Substitutions in a nanobody against DsrE

The target is sulfur reduction protein DsrE from Arenibacter.

Target sequence: MKTTFLRTSILILTFILGGTINAQEKKTNHYAVMTTKIQQLKPITLASASLLEEDGDLFGSFETIIYGKEVTSLTDKKLMEPYLKMAKEAKVTLVVCKMALNKFQVSEKDIPKEFKVVPNAFTYYLQLQKKGVMGLSL

Starting nanobody, numbered sequentially along the chain: EVQLVESGGGQVETGGSLRLSCQASGSIDSILVLAWFRQRPGKEREFVATIFIVLEYITYGSSVKGRFTISRDNAKSTVYLQMNSLKPEDTAVYYCYARLDEGKSWGQGTQVTVSS

The two are predicted to dock like this:
Amino acid sequence: MKTTFLRTSILILTFILGGTINAQEKKTNHYAVMTTKIQQLKPITLASASLLEEDGDLFGSFETIIYGKEVTSLTDKKLMEPYLKMAKEAKVTLVVCKMALNKFQVSEKDIPKEFKVVPNAFTYYLQLQKKGVMGLSL
Amino acid sequence: EVQLVESGGGQVETGGSLRLSCQASGSIDSILVLAWFRQRPGKEREFVATIFIVLEYITYGSSVKGRFTISRDNAKSTVYLQMNSLKPEDTAVYYCYARLDEGKSWGQGTQVTVSS
Repeated sequence: MKTTFLRTSILILTFILGGTINAQEKKTNHYAVMTTKIQQLKPITLASASLLEEDGDLFGSFETIIYGKEVTSLTDKKLMEPYLKMAKEAKVTLVVCKMALNKFQVSEKDIPKEFKVVPNAFTYYLQLQKKGVMGLSL
Repeated sequence: EVQLVESGGGQVETGGSLRLSCQASGSIDSILVLAWFRQRPGKEREFVATIFIVLEYITYGSSVKGRFTISRDNAKSTVYLQMNSLKPEDTAVYYCYARLDEGKSWGQGTQVTVSS
């Protein structure tokens, strides 16, 4: 109440400078981490949990991209079950490289349906970075 | 679905302690995240503490870190909030919260009043 002049000034500037252009836009944070190791999924997912709580409504997305020979481990349902749950807890999208699946003779039908399949993990990761995604490659 | 029932609220003097409990029932295997939120008079509901179940990871709001402790007893399907060194600004309705595989559930809330 004692800050009426400051509030009025801020509101007027907001309307003039950004009201029509950014009125519906909420800038959110987006993250991606690449790994070849299944055992790294837990610490990567813990990072997402920390960022989810830190960012609040500003949290946009977190993608973990798996490539390399350990894509063969994705067919082990008992092994993968806790990682799938952890990913859901921390709002992680799990992504896998189709080239890696093909190289190690893993069928998409044999891996968890939660996985998003992309043609080439390196291309996909670079495409994300071009959109401003904050990336880390392990 | 999941039902959440809070208990343990009440009145306490500044510097005192209270322990809140939240009993979960129903499809409790679908719970991914358990948390406490609070709504102070005239304010929006705000985050207090969270447990990520399978990750076994705990986070706290900055205003309660070091004073409040979240924990759970899996056998009793109960989550707790131990509140120490209470201040008048901790006066609020405290809500138990669960985020599920699909959707979310809130308790009805329990009042905590911290007097000077």

All structures and binding effects here are computed estimates that still await confirmation by experiment.

1. Q: The binder's Arg99, in CDR3, hydrogen-bonds to the backbone of target Lys88 and Glu89 and lies against Lys91, despite their like charges. Is p.Arg99Trp predicted to harm or help the complex?
A: To harm it greatly. The candidate cannot be placed reliably on the target, so the starting design remains the parent sequence. Tryptophan probably cannot reproduce arginine's bonds to the target backbone.

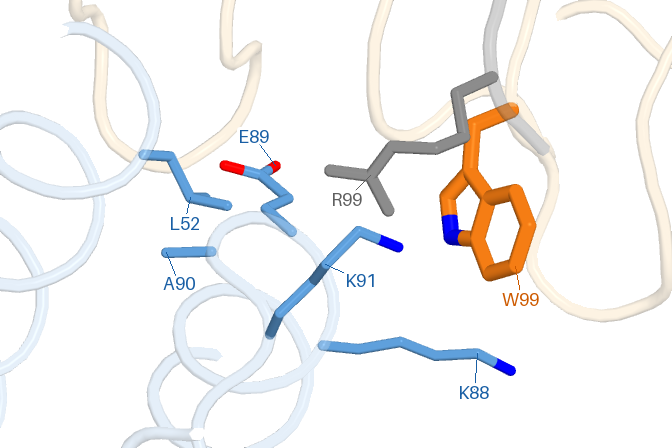
The p.Arg99Trp site, with the old side chain gray, the new one orange and target residues, including Lys88, Glu89 and Lys91, blue. Each close-up shows one of several predicted models, with close polar atoms joined by dashes; only those that persist from model to model count as bonds in the text.

2. Q: The binder's Phe52, in CDR2, rests on target Ala49, Leu52, Glu53 and Glu89. My budget covers only candidates predicted to improve binding. Does p.Phe52Asn qualify?
A: It doesn't; predicted binding falls sharply. No trustworthy arrangement of the complex emerges. A small polar amide is presumably a poor replacement for a ring covering this partly nonpolar patch.

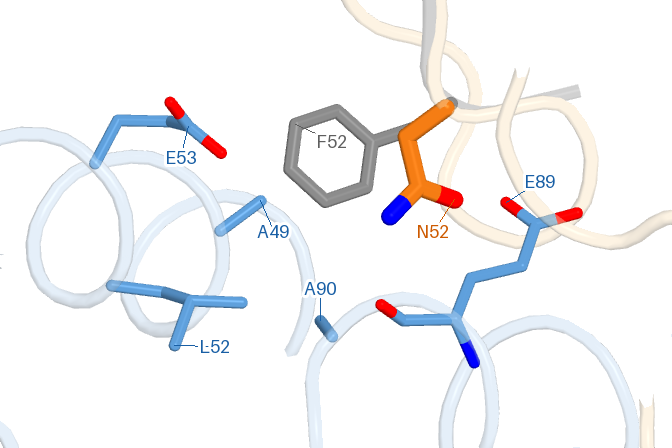
The p.Phe52Asn candidate overlaid on the parent's pose, with target Ala49, Leu52, Glu53 and Glu89.

3. Q: The binder's Thr50, in CDR2, only grazes target Glu53. In the model, does p.Thr50Arg tighten or loosen the complex?
A: It tightens the modelled complex, and Arg50 joins the parent sequence. Arginine also just grazes Glu53, while binder Phe47 and Asp101 stop packing against target Glu53 and Lys88, respectively. These contacts do not explain the gain, though attraction between arginine and glutamate may contribute.

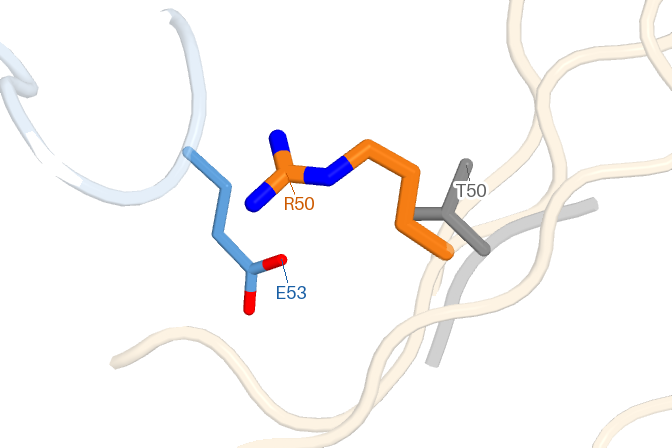
The p.Thr50Arg substitution beside target Glu53.

4. Q: Binder Arg99 still bonds to the backbone of target Lys88 and Glu89 and leans on Lys91. Predicted gain, loss or no change from p.Arg99Asn?
A: Loss. Asn99 makes no lasting contact, and binder Asp101 loses its salt bridge to target Lys88. New contacts elsewhere, including a backbone hydrogen bond from binder Tyr60 to target Glu53, do not compensate. Asparagine can donate hydrogen bonds but is probably too short to deliver them here.

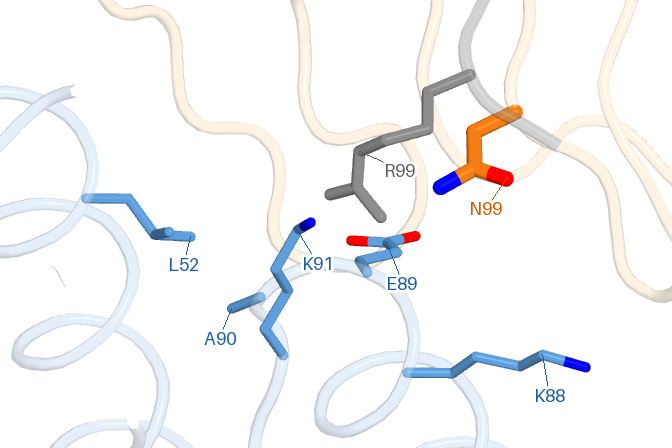
The p.Arg99Asn substitution with target Lys88, Glu89 and Lys91.

5. Q: The binder's Tyr57, in CDR2, lies against Leu46 and Ala49 on a target helix. Could you kindly tell me whether p.Tyr57Pro improves predicted affinity?
A: No, predicted affinity drops steeply. Pro57 reaches only Leu46. Binder Phe52 and Val54 lose contact with target Leu52 and Pro82, respectively, although binder Ile31 gains a backbone hydrogen bond to target Lys85. Besides removing the aromatic surface, proline may distort CDR2 by restricting its backbone.

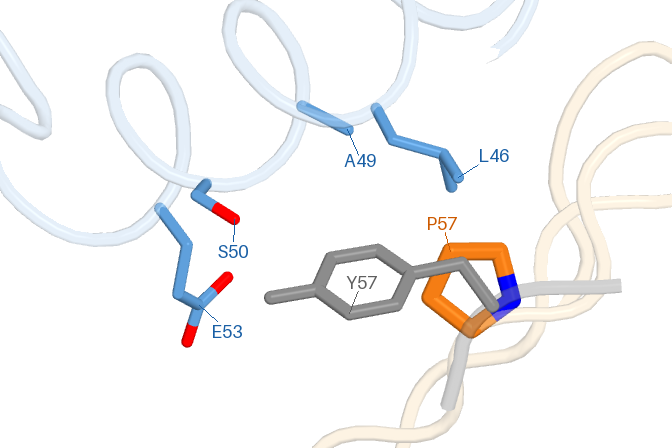
The p.Tyr57Pro substitution with target Leu46, Ala49 and Ser50.

6. Q: The substitution p.Tyr57Gly removes the same binder side chain from target Leu46 and Ala49. Is it harmful or helpful to the modelled complex?
A: Harmful. Gly57 scarcely reaches Leu46, and binder Arg99 no longer rests on target Lys91. Binder Glu56 gains a salt bridge to target Lys42, and binder Phe52 meets target Ala90, but the missing ring apparently matters more.

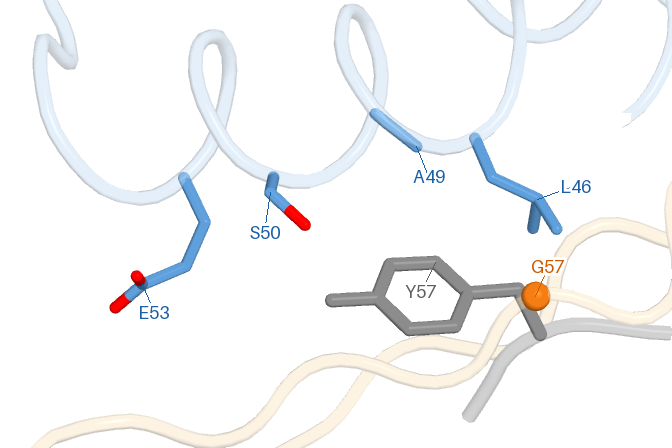
The p.Tyr57Gly substitution with target Leu46, Ala49 and Ser50.

7. Q: The binder's Thr59, in CDR2, sits against target Glu53. If I can fund only candidates expected to bind better, does p.Thr59Val qualify?
A: It qualifies; predicted binding goes up, and Val59 joins Arg50 in the parent sequence. Valine keeps the contact, and binder Arg50 and Phe52 now press against Glu53 too. Exchanging a hydroxyl for a methyl preserves the branched shape and may help these neighbours settle around the glutamate's nonpolar stem.

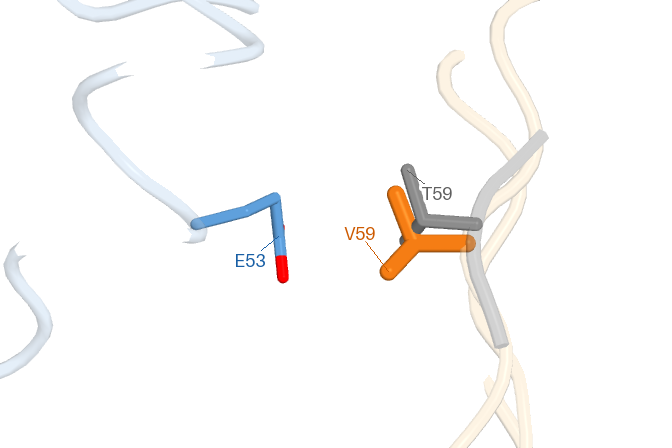
The p.Thr59Val substitution beside target Glu53.

8. Q: Binder Phe52 covers target Ala49, Leu52, Glu53 and Glu89. Does p.Phe52Tyr tighten or loosen the computed complex?
A: It tightens the computed complex, and Tyr52 is carried forward. The ring gives up Leu52 but stays against Ala49, Glu53 and Glu89, and tyrosine adds a hydrogen bond to Glu53. The likely benefit is a hydroxyl partner for the carboxylate at little cost in aromatic packing.

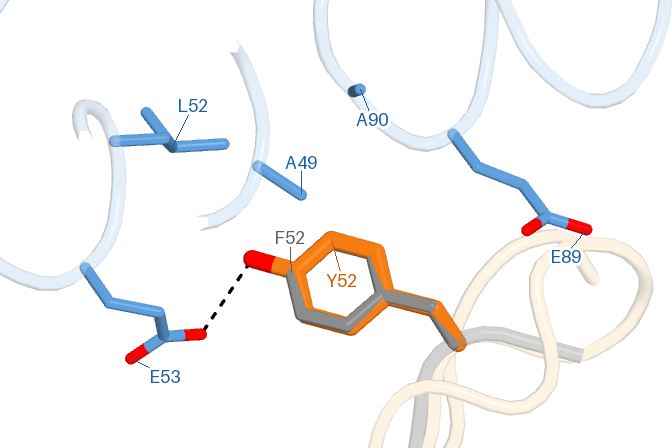
The p.Phe52Tyr substitution with target Ala49, Leu52, Glu53 and Glu89.

9. Q: Binder Arg99 bonds to the backbone of target Lys88 and Glu89 while holding its positive charge near Lys91. Gain, loss or no change in predicted binding from p.Arg99Leu?
A: Loss. Leu99 finds no stable contact. Binder Ile53 loses its backbone hydrogen bond to target Glu89, and binder Arg50 its packing against target Glu53. Leucine's side chain cannot hydrogen-bond, which seems to outweigh any relief of charge repulsion.

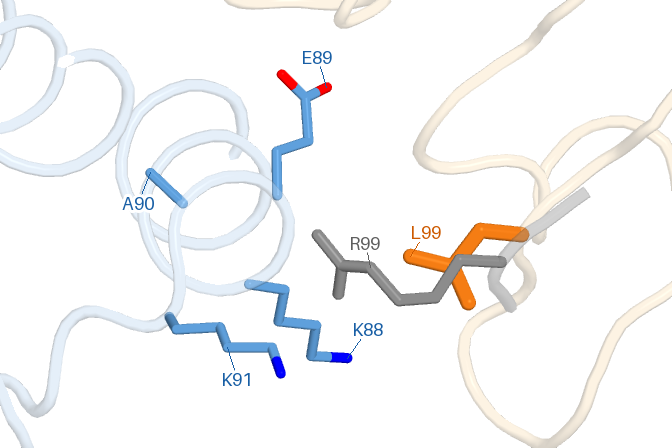
The p.Arg99Leu substitution with target Lys88, Glu89 and Lys91.

10. Q: The binder's Leu55, in CDR2, nestles among target Thr45, Leu46 and Met86, and its backbone hydrogen-bonds to Glu89. Would you be so good as to say whether p.Leu55Trp improves predicted affinity?
A: No, predicted affinity drops greatly. Trp55 spreads over target Lys42, Thr45, Leu46, Ala49, Met86 and Ala90, hydrogen-bonding to Thr45 and the Lys42 backbone. However, the binder shifts, losing this position's bond to Glu89 and other contacts, including a salt bridge between binder Arg50 and target Glu53. The indole is probably too bulky to fit without displacing the rest of the interface.

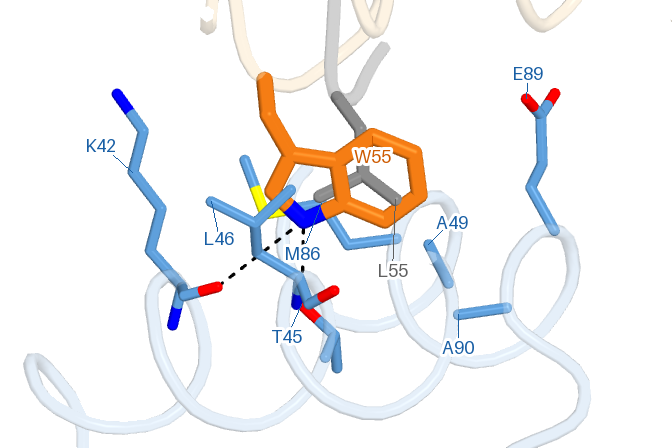
The p.Leu55Trp substitution with target Lys42, Thr45, Leu46, Met86 and Glu89.

11. Q: The binder's Asp101, in CDR3, forms a salt bridge with target Lys88. Is p.Asp101Val expected to be harmful or helpful?
A: Harmful, in the model. Val101 merely brushes Lys88, though binder Tyr52 picks up contact with target Leu52. Losing the charge pair is the likeliest cause.

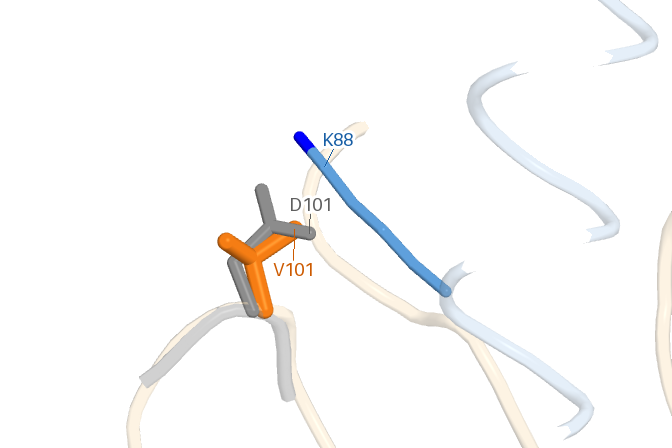
The p.Asp101Val substitution beside target Lys88.

12. Q: Binder Leu55 contacts target Thr45, Leu46 and Met86, with a backbone bond to Glu89. With a budget for predicted improvements only, does p.Leu55Ser qualify?
A: It doesn't; predicted binding goes far down. Ser55 keeps the backbone bond and adds a side-chain hydrogen bond to Glu89, but leucine's packing disappears. Binder Asp29 and Asp101 also lose their bonds to target Lys85 and Lys88, respectively. Together with the tryptophan result, this suggests a site suited to a medium-sized hydrophobic group.

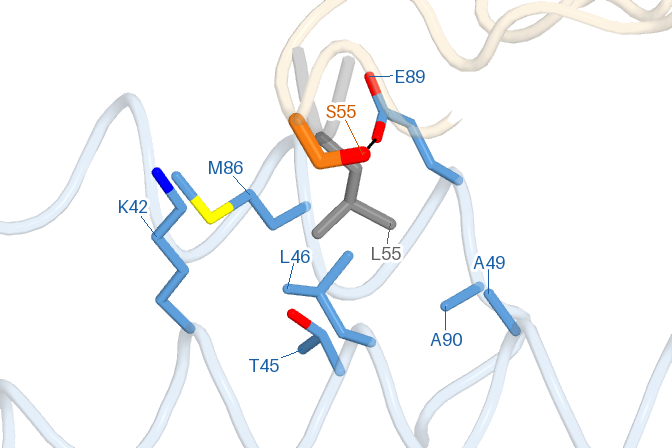
The p.Leu55Ser substitution with target Thr45, Leu46, Met86 and Glu89.

13. Q: Binder Tyr52 lies across target Ala49, Glu53 and Glu89 and hydrogen-bonds to Glu53. In the model, does p.Tyr52Ala tighten or loosen the complex?
A: It loosens the modelled complex. Ala52 touches only Glu89, and binder Arg50 loses its packing and salt bridge with Glu53. Binder Tyr57 gains a hydrogen bond to Glu53 but leaves target Leu46. The ring at position 52 appears to organize its neighbours as well as cover the target.

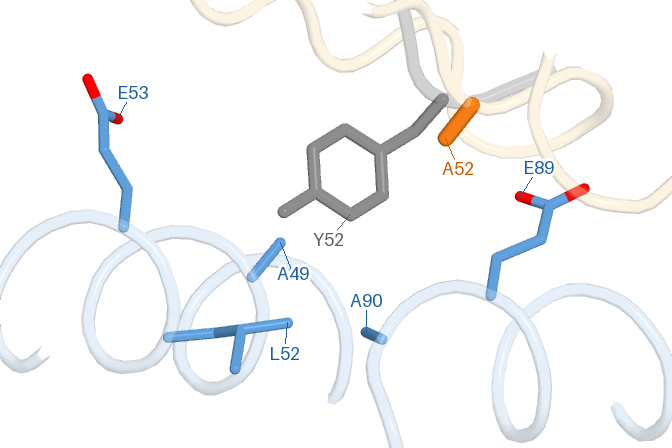
The p.Tyr52Ala substitution with target Ala49, Glu53 and Glu89.

14. Q: The binder's Asp29, in CDR1, hydrogen-bonds through its backbone to target Lys85. Computed gain, loss or no change from p.Asp29Arg?
A: Essentially no change, so the parent sequence keeps Asp29. Arg29 makes only glancing contact with Lys85. That both the charge reversal and the lost bond are tolerated suggests this position contributes little.

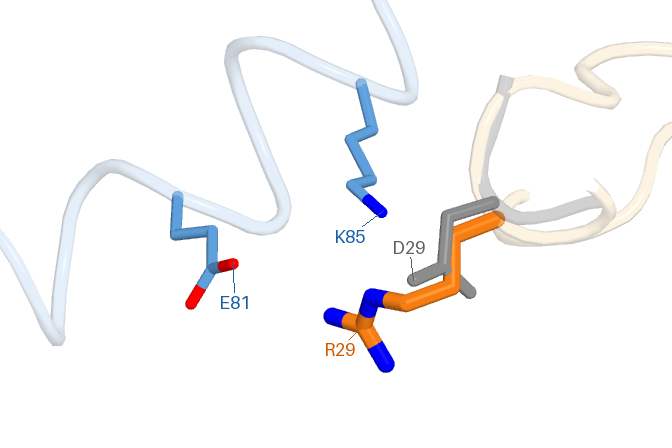
The p.Asp29Arg substitution with target Glu81 and Lys85.

15. Q: Binder Arg99 lies along target Lys91 and bonds to the backbone of Lys88 and Glu89. May I ask whether p.Arg99Lys improves predicted affinity?
A: No, predicted affinity drops. Lys99 keeps a like charge near Lys91 without the hydrogen bonds or packing. Binder Asp101 loses its salt bridge to target Lys88, and binder Arg50 its packing against target Glu53. Arginine's flat guanidinium group, rich in hydrogen-bond donors, seems to matter more than its charge.

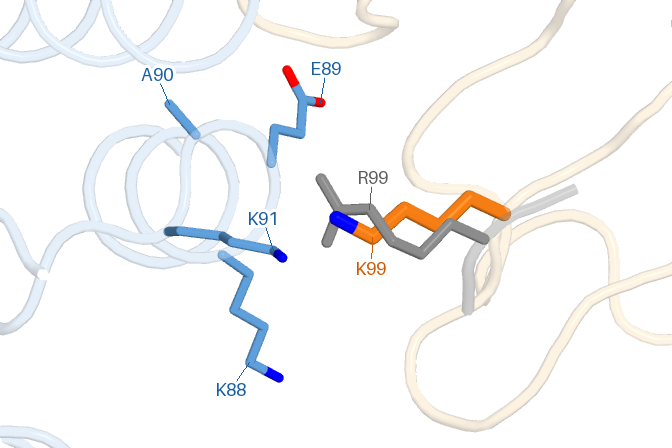
The p.Arg99Lys substitution with target Lys88, Glu89 and Lys91.

16. Q: The substitution p.Arg99Tyr puts a phenol where the binder's arginine meets target Lys88, Glu89 and Lys91. Is it harmful or helpful to the predicted complex?
A: Harmful. Tyr99 only skims Lys88 and Lys91, and binder Arg50 stops packing against target Glu53. Like the other replacements here, tyrosine probably cannot present donors to the target backbone as arginine does.

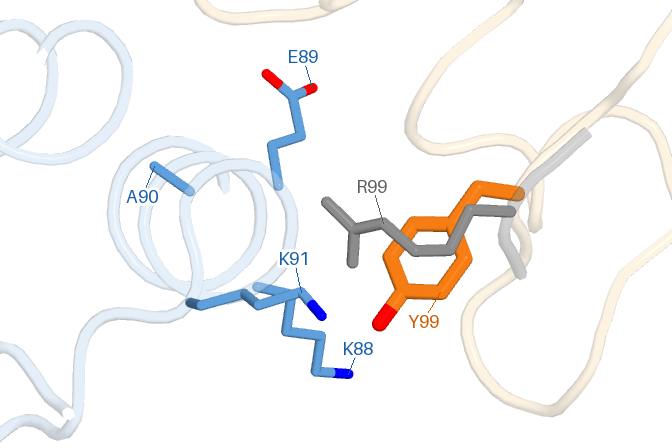
The p.Arg99Tyr substitution with target Lys88, Glu89 and Lys91.

17. Q: Binder Tyr52 rests on target Ala49, Glu53 and Glu89, with a hydrogen bond to Glu53. I can afford only candidates predicted to bind better. Does p.Tyr52His qualify?
A: It doesn't; predicted binding falls a long way. His52 touches Glu89 and hydrogen-bonds to its backbone but leaves Ala49 and Glu53, while binder Arg99 parts from target Lys91. The smaller, more polar ring probably cannot span the patch. Since asparagine also fares very badly and alanine less so, misplaced polarity may add to the cost.

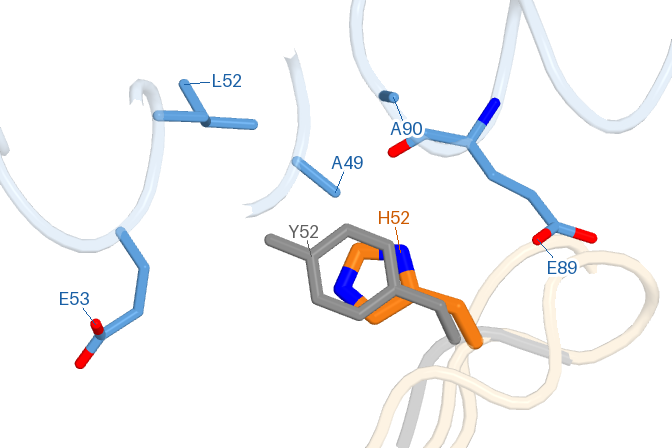
The p.Tyr52His substitution with target Ala49, Glu53 and Glu89.

The best design carries p.Thr50Arg, p.Phe52Tyr and p.Thr59Val. It is predicted to be far better than the starting nanobody, and its interface is modelled with confidence.

Final sequence: EVQLVESGGGQVETGGSLRLSCQASGSIDSILVLAWFRQRPGKEREFVARIYIVLEYIVYGSSVKGRFTISRDNAKSTVYLQMNSLKPEDTAVYYCYARLDEGKSWGQGTQVTVSS

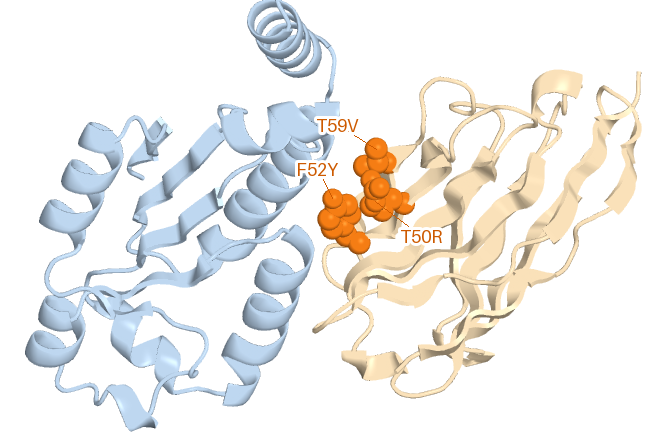
The whole final complex, with the target pale blue, the binder pale orange and the side chains that differ from the start as orange spheres.

The predictions favor a binder whose CDR2 lies across the target's helices. Binder position 52 does best with a large aromatic ring, especially tyrosine, which spans target Ala49, Glu53 and Glu89 and hydrogen-bonds to Glu53. Around that glutamate, the binder benefits from a positive Arg50, salt-bridged to it in the final model, and a small nonpolar Val59. A leucine-sized hydrophobic group at binder position 55 suits target Thr45, Leu46 and Met86, and a tyrosine at 57 suits target Leu46, Ala49 and Ser50. The backbone of binder Ile53, Val54 and Leu55 holds target Glu89 through hydrogen bonds. In CDR3, the models favor Arg99 for bonding to the backbone of target Lys88 and Glu89, and an acidic Asp101 for pairing with target Lys88.

On the binder, the predictions argue against replacing Arg99, even with lysine, against smaller residues at 52, proline or glycine at 57, a bulky or small polar residue at 55, and removing the charge at 101. Position 29 appears tolerant, on the evidence of a single substitution. New contacts at one residue are not expected to help when they come at the expense of the surrounding interface.